Side-chain substitutions in a minibinder against a bacterial transcriptional regulator

The surface that the binder covers on its target, a bacterial transcriptional regulator, takes in the start of the N-terminal helix, a loop and the helix that follows it, and a stretch near the C-terminus. Aliphatic side chains lie here among polar and charged ones. The starting design, an 80-residue minibinder, meets them mainly with its loops and two helices.

Target sequence: MDVRKRLGLRLQRLRQERGLSQEELADRSGLHRTYVSGVERGVRNPTISVLDKLAKGLAVTLQDLVTLDD

Starting binder sequence: MKKYNYFLAVEKDAQGRYVARGVDPEVDPYVYIVYPEDPEGRKAANRQVLRNLGIYSEAEIDRIVDNLHRLVEENIREQQ

Predicted structure:
């Protein structure tokens, strides 16, 4: 599976586990909701700095966010 | 922190270069970056981006880089 789709699935799972909407996560991360949606769908190629913002918005470590399971 | 960010998905182009492209929400324009040809060079670039953020210890960077480098390199291989 494409790494962008793998990351997107993990992001969605972590967000949903915390009861956050995409808009709420975007607000907390300092990102636009449509950009967050694109990352979750695997159609955006995030940078490390974007991943750091998302991790902070989820209140997880960057390490936790990028620990992708098969 | 000016040279480039490290994108999650790196691809090999028709000329054999390692490239990434995407929208960087901090800059707004579509970004296109060419990365080092060797895997260790790409890992070092990843590490430098994390250092430039200025919020991670070397131990944290080591753990994060190990995971990110693996993901980047696996994705490159799967495209081949």
């Amino acid at each position: 599976m494409d790494v962008r789709k793998r990351l997107g699935l993990r992001l969605q799972r972590l967000r949903q586990e915390r009861g956050l909407s995409q808009e709420e996560l975007a607000d907390r991360s300092g990102l636009h909701r449509t950009y967050v949606s694109g990352v979750e769908r695997g159609v955006r190629n995030p940078t490390i700095s974007v991943l750091d913002k998302l991790a902070k918005g989820l209140a997880v470590t960057l390490q936790d966010l990028v620990t992708l399971d098969d | 922190m000016k040279k480039y960010n490290y994108f999650l998905a790196v691809e090999k182009d028709a000329q054999g270069r390692y490239v990434a492209r995407g929208v960087d929400p901090e800059v707004d324009p579509y970004v296109y970056i060419v990365y080092p040809e060797d895997p260790e060079g790409r890992k070092a670039a990843n590490r430098q981006v994390l250092r430039n953020l200025g919020i991670y210890s070397e131990a944290e960077i080591d753990r994060i880089v190990d995971n990110l480098h693996r993901l980047v390199e696996e994705n490159i291989r799967e495209q081949q």

Binder Tyr6 and Leu8 form backbone hydrogen bonds with target Ile48 and Pro46, respectively. The binder's first helix lies against target Ile48 and Asp52, while its second runs past target Leu62 and Val66 toward Val3. All structures and outcomes described here are computational predictions, not laboratory measurements. Each step makes a substitution in the parent, meaning the best design so far, and is judged against it.

Step 1. Grafting aspartate onto the parent in place of Glu26 leaves its predicted grip on the target about the same. In this binder loop, glutamate both rests against target Lys53 and forms a salt bridge with it. The shorter aspartate gives up the packing but keeps the bridge, which suggests that charge matters more here than length. The parent retains glutamate.

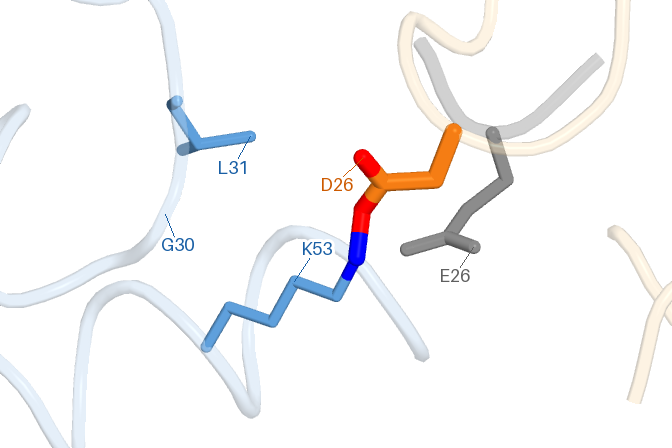
Aspartate in place of binder Glu26 near target Gly30, Leu31 and Lys53, with the old side chain in gray, the new one in orange and target residues in blue. These views use one predicted model apiece and draw its polar contacts as dashes; a bond that most other predictions lack is treated as absent in the text.

Step 2. For the variant with glutamate in place of Asn67, predicted affinity falls sharply relative to the parent. The asparagine, on the binder's second helix, hydrogen bonds to target Thr67. Glutamate is longer, is charged and cannot donate a hydrogen bond, any of which might be responsible, but the variant cannot be placed reliably on the target and its contacts are unknown. Asparagine stays.

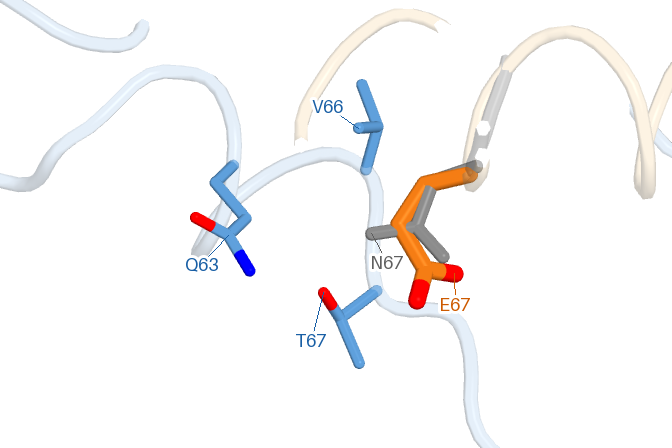
Glutamate in place of binder Asn67, with target Gln63, Val66 and Thr67.

Step 3. The computed outcome of glutamate in place of Leu71 is a strongly destabilized complex. From the second helix, this leucine nestles against target Val66 and Leu68, whereas the variant yields no dependable binding arrangement. A carboxylate is costly to strip of water, and these aliphatic neighbours probably offer nothing in return. The substitution is dropped.

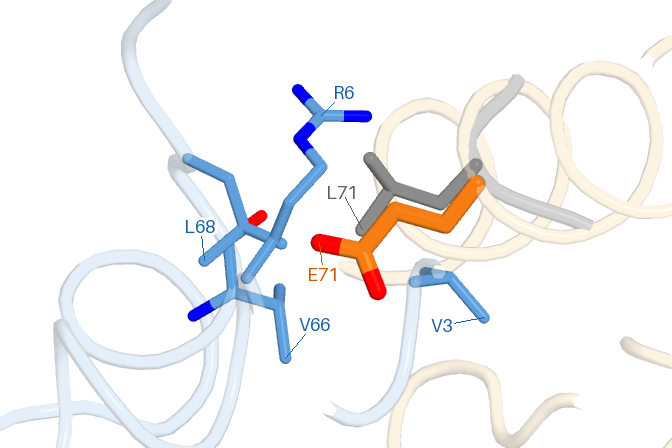
Glutamate in place of binder Leu71, overlaid on the parent's pose, with target Val3, Arg6, Val66 and Leu68.

Step 4. Once alanine is put in place of Leu71, binding is expected to decrease relative to the parent. Alanine only grazes target Val3, Arg6 and Leu68 and does not reach Val66. Elsewhere, binder Arg63 gains packing and a hydrogen bond with target Gln63, while binder Tyr6 loses its packing against target Ile48. Since even a small nonpolar replacement falls short, the position appears to need hydrophobic bulk, and leucine is kept.

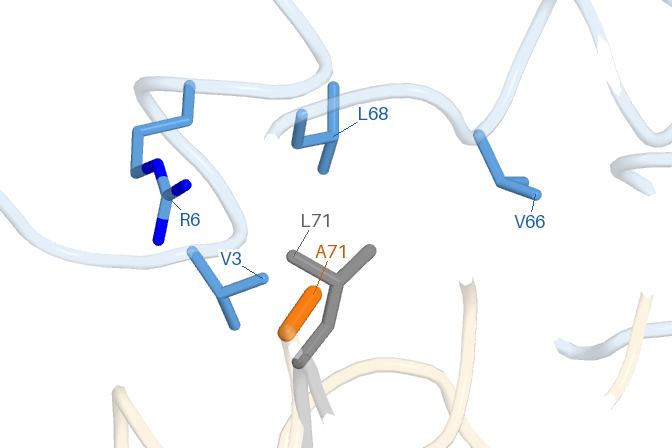
Alanine in place of binder Leu71, with target Val3, Arg6, Val66 and Leu68.

Step 5. Introducing glutamine in place of Asn5 leaves the parent's modelled grip essentially unchanged. The asparagine, in the binder's N-terminal loop, lies against target Thr47, which glutamine merely brushes. Binder Asn67 also gains a hydrogen bond to the backbone of target Val66, and binder Arg70 no longer sits near the like charge of target Arg6. These shifts bring no evident net benefit, and the longer amide is not adopted.

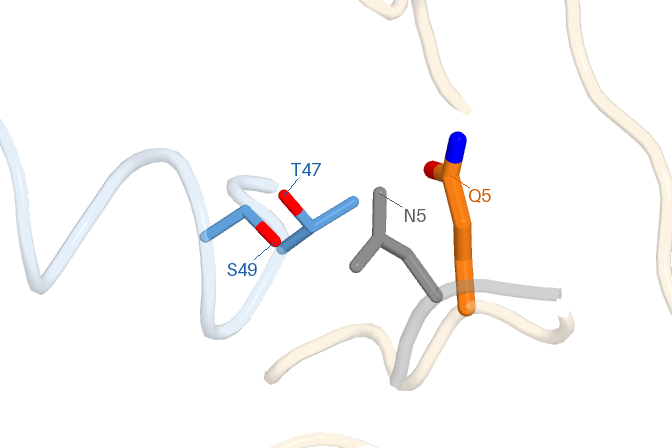
Glutamine in place of binder Asn5, with target Thr47 and Ser49.

Step 6. For the variant with serine in place of Ile64, computed affinity falls far below that of the parent. This second-helix isoleucine presses against target Leu62 and Gln63, and its backbone hydrogen bonds to the latter. With serine, the binder's position on the target becomes uncertain. Serine has the same backbone groups, so the missing nonpolar side chain is the likelier cause. Isoleucine remains.

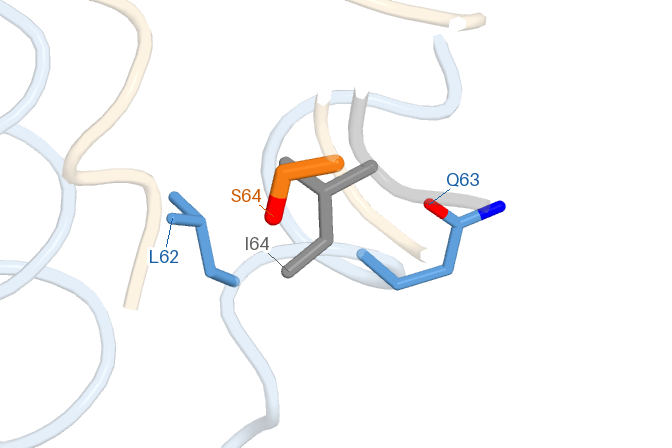
Serine in place of binder Ile64, overlaid on the parent's pose, with target Leu62 and Gln63.

Step 7. The predicted outcome of tyrosine in place of Asn75 is a less stable complex. Late in the second helix, the asparagine touches target Val3 and hydrogen bonds to its backbone. Tyrosine instead packs and hydrogen bonds with target Asp2. Binder Asn67 gains a bond to the backbone of target Val66, but binder Leu71 loses contact with that valine, as does binder Pro25 with target Leu31. The compact amide seems to fit the start of the target's helix better than a large ring, and it is retained.

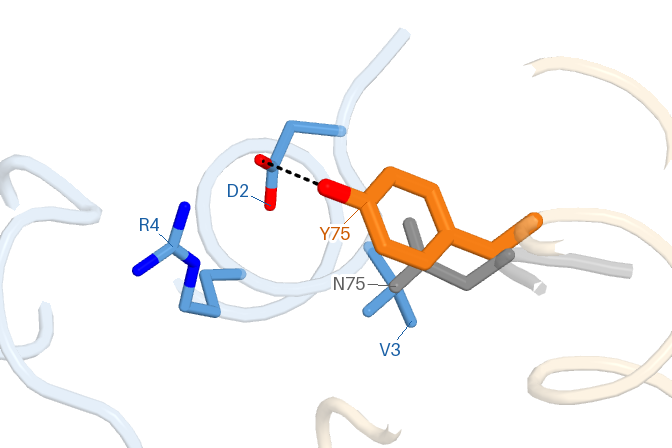
Tyrosine in place of binder Asn75, with target Asp2, Val3 and Arg4.

Step 8. With glutamine in place of Ala9, binding is expected to weaken relative to the parent. Both residues, in the binder's N-terminal loop, lie against target Arg4 and hydrogen bond through their backbone to target Asn45, and glutamine also reaches target Val3. The contacts therefore do not explain the decline, although they show that added contact is no guarantee of improvement. Alanine stays.

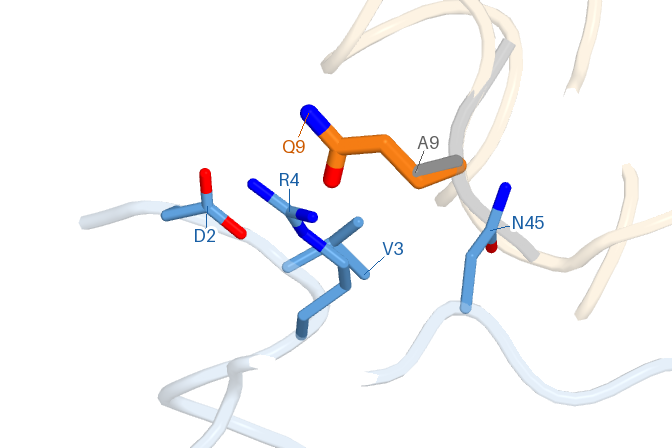
Glutamine in place of binder Ala9, with target Asp2, Val3, Arg4 and Asn45.

Step 9. Grafting alanine onto the parent in place of Leu50 greatly loosens its predicted grip. This first-helix leucine joins binder Tyr6, Val49 and Leu68 around target Ile48. No trustworthy model of the complex emerges for the variant, plausibly because a methyl group leaves a gap in that hydrophobic cluster. The parent is unchanged.

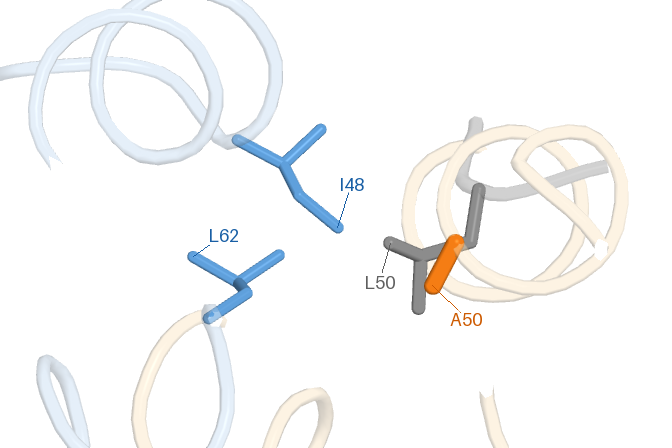
Alanine in place of binder Leu50, with target Ile48 and Leu62.

Step 10. For the variant with methionine in place of Asn46, predicted affinity rises far above that of the parent. One helical turn from binder Leu50, the asparagine hardly reaches target Ile48, whereas methionine packs against it. Binder Leu8 also gains contact with target Leu51, and binder Leu71 trades target Val66 for Val3. The flexible, nonpolar side chain probably encloses target Ile48 more fully than a short amide can. This variant becomes the parent.

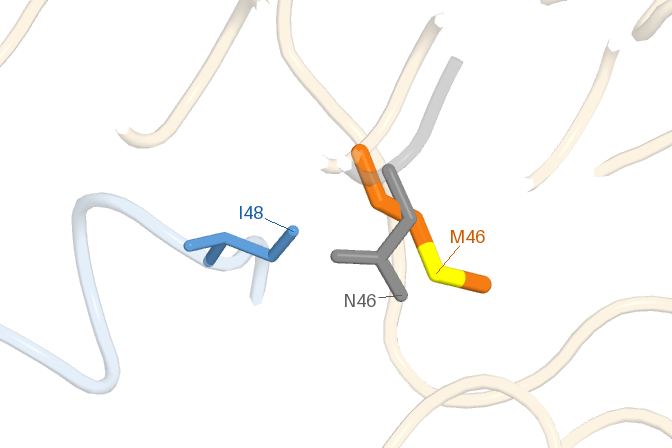
Methionine in place of binder Asn46, with target Ile48.

Step 11. The modelled outcome of glutamate in place of Asn67, now alongside binder Met46, is a severely destabilized complex. In this parent, the asparagine touches target Val66 and hydrogen bonds to its backbone and to target Thr67. The glutamate variant again has no well-defined placement, suggesting that better packing on the first helix cannot offset exchanging this neutral amide for an acid. The substitution is discarded.

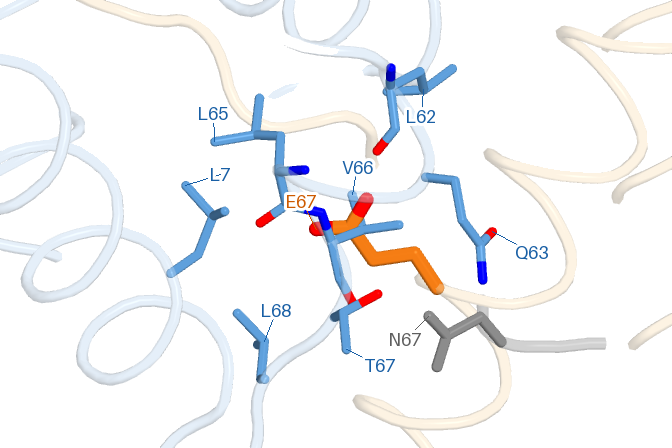
Glutamate in place of binder Asn67, overlaid on the parent's pose, with target residues including Gln63, Val66 and Thr67.

Step 12. Once serine stands in place of Asp38, binding is expected to decrease steeply relative to the parent. Neither residue makes lasting contact with the target from this loop. Nevertheless, the binder shifts: its Asn5 loses packing with target Thr47 and a hydrogen bond to target Ser49, and its Tyr6 loses the backbone pairing with target Ile48. Aspartate may support the binder's own fold, though the contacts cannot establish this. It is kept.

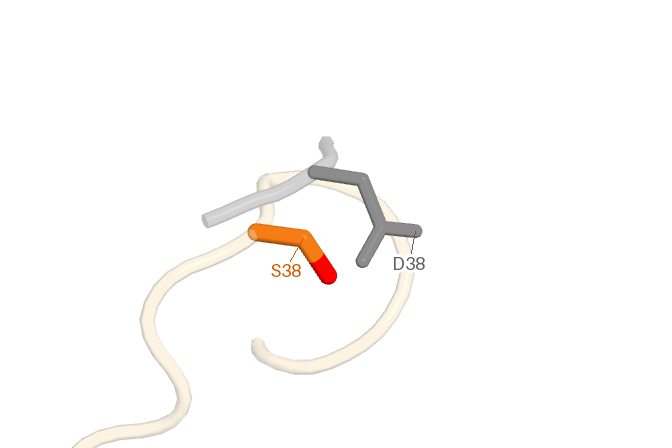
Serine in place of binder Asp38, with no target residue near enough to be drawn.

Step 13. Introducing arginine in place of Glu26 loosens the parent's computed grip. The salt bridge to target Lys53 disappears, and the new positive charge lies near target Arg44. Binder Leu8 and Pro25 lose their packing with target Leu51 and Tyr35, respectively, although binder Leu71 regains target Val66. Together with the tolerance for aspartate, this points to a preference for negative charge in this loop. Glutamate remains.

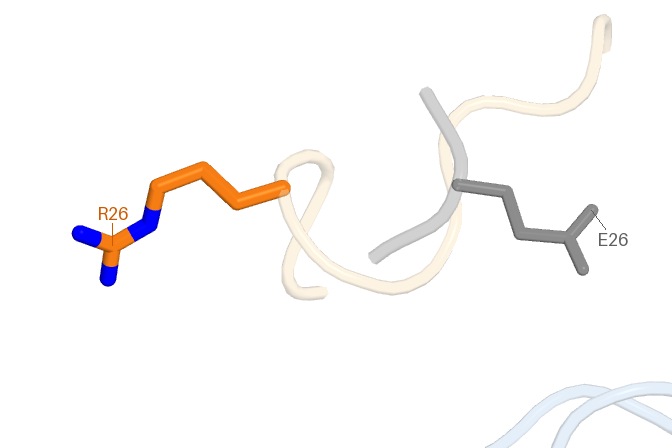
Arginine in place of binder Glu26, with the parent overlaid on the new pose and no target residue close enough to show.

Step 14. For the variant with lysine in place of Ile55, modelled affinity rises relative to the parent. In the loop after the first helix, isoleucine only skims target Asp52 and Lys56, whereas lysine forms a salt bridge with that aspartate. Binder Leu8 and Leu71 lose contact with target Leu51 and Val3, respectively, and binder Arg70 is no longer close to target Arg6. A complementary charge apparently serves this polar patch better than a little-used hydrophobic group. Lysine is carried forward with Met46.

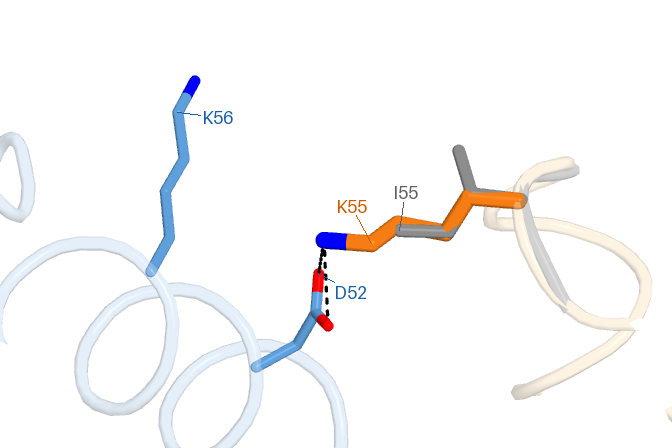
Lysine in place of binder Ile55, with target Asp52 and Lys56.

Step 15. The predicted outcome of lysine in place of Leu50 is a destabilized complex. Leucine's packing against target Ile48 is lost, and lysine finds no consistent partner on the target. Binder Met46, Lys55 and Pro25 also disengage from target Ile48, Asp52 and Val50, respectively. New contacts from binder Leu8, Asp24 and Leu53 to target Arg4, Tyr35 and Ile48 evidently do not compensate. As with alanine, the likely fault is the loss of a large hydrophobic group, so leucine stays.

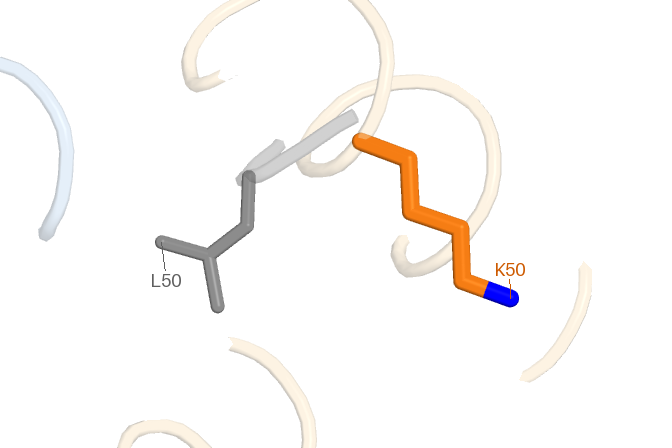
Lysine in place of binder Leu50, with the parent overlaid on the new pose and no target residue within drawing distance.

Step 16. With aspartate in place of Asn5, binding is expected to increase relative to the parent. Aspartate preserves the packing against target Thr47 and adds hydrogen bonds to target Thr47 and Ser49 and to the backbone of target Ile48 and Ser49. These residues lie at the start of a helix, where exposed backbone NH groups suit a short, negatively charged acceptor. That may explain why aspartate helps where the longer, neutral glutamine does not. The substitution is adopted.

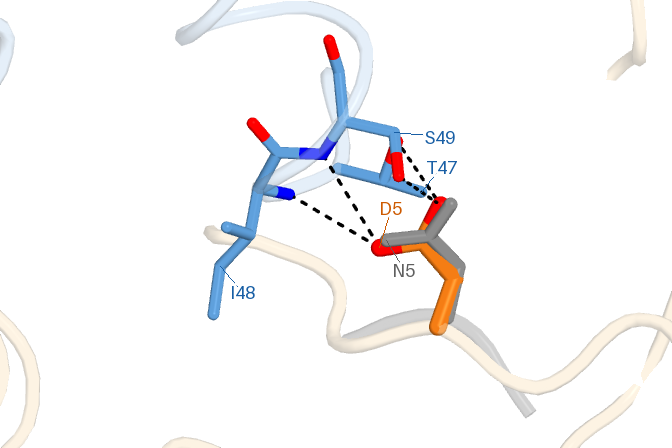
Aspartate in place of binder Asn5, with target Thr47, Ile48 and Ser49.

The best design overall combines aspartate in place of Asn5, methionine in place of Asn46 and lysine in place of Ile55. It is predicted to bind far better than the starting design, and its interface is modelled with confidence.

Final binder sequence: MKKYDYFLAVEKDAQGRYVARGVDPEVDPYVYIVYPEDPEGRKAAMRQVLRNLGKYSEAEIDRIVDNLHRLVEENIREQQ

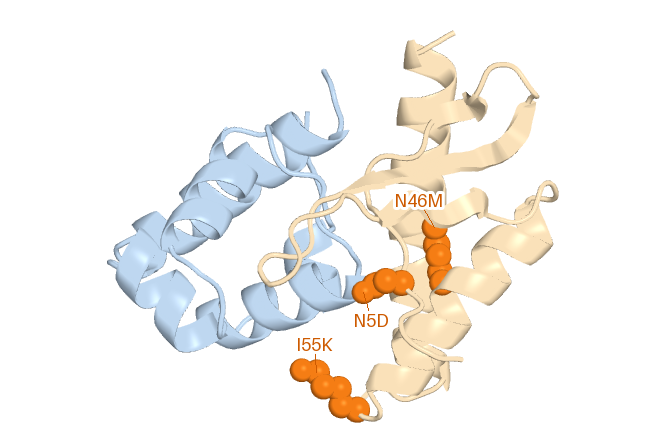
The whole final complex, with the target in pale blue, the binder in pale orange and the side chains of binder Asp5, Met46 and Lys55 as orange spheres.

Against this target, the predictions favor above all a hydrophobic enclosure of target Ile48, with large nonpolar side chains at binder positions 46 and 50 alongside binder Tyr6, Val49 and Leu68. They also favor aliphatic bulk at binder positions 64 and 71, facing target Leu62, Val66 and Leu68. Around this core, they favor polar groups matched to their partners: aspartate at binder position 5 for the start of the target helix, next to the loop's backbone pairing; lysine at 55 for target Asp52; and compact neutral amides at 67 and 75. An acid fares better than arginine at binder position 26, although its salt bridge is not among the final design's contacts.

The changes to avoid, by the same predictions, are small or charged residues at the hydrophobic positions, glutamate at binder position 67, and larger side chains such as glutamine at 9 or tyrosine at 75. They also favor keeping binder Asp38, which appears to matter despite having no steady contact with the target.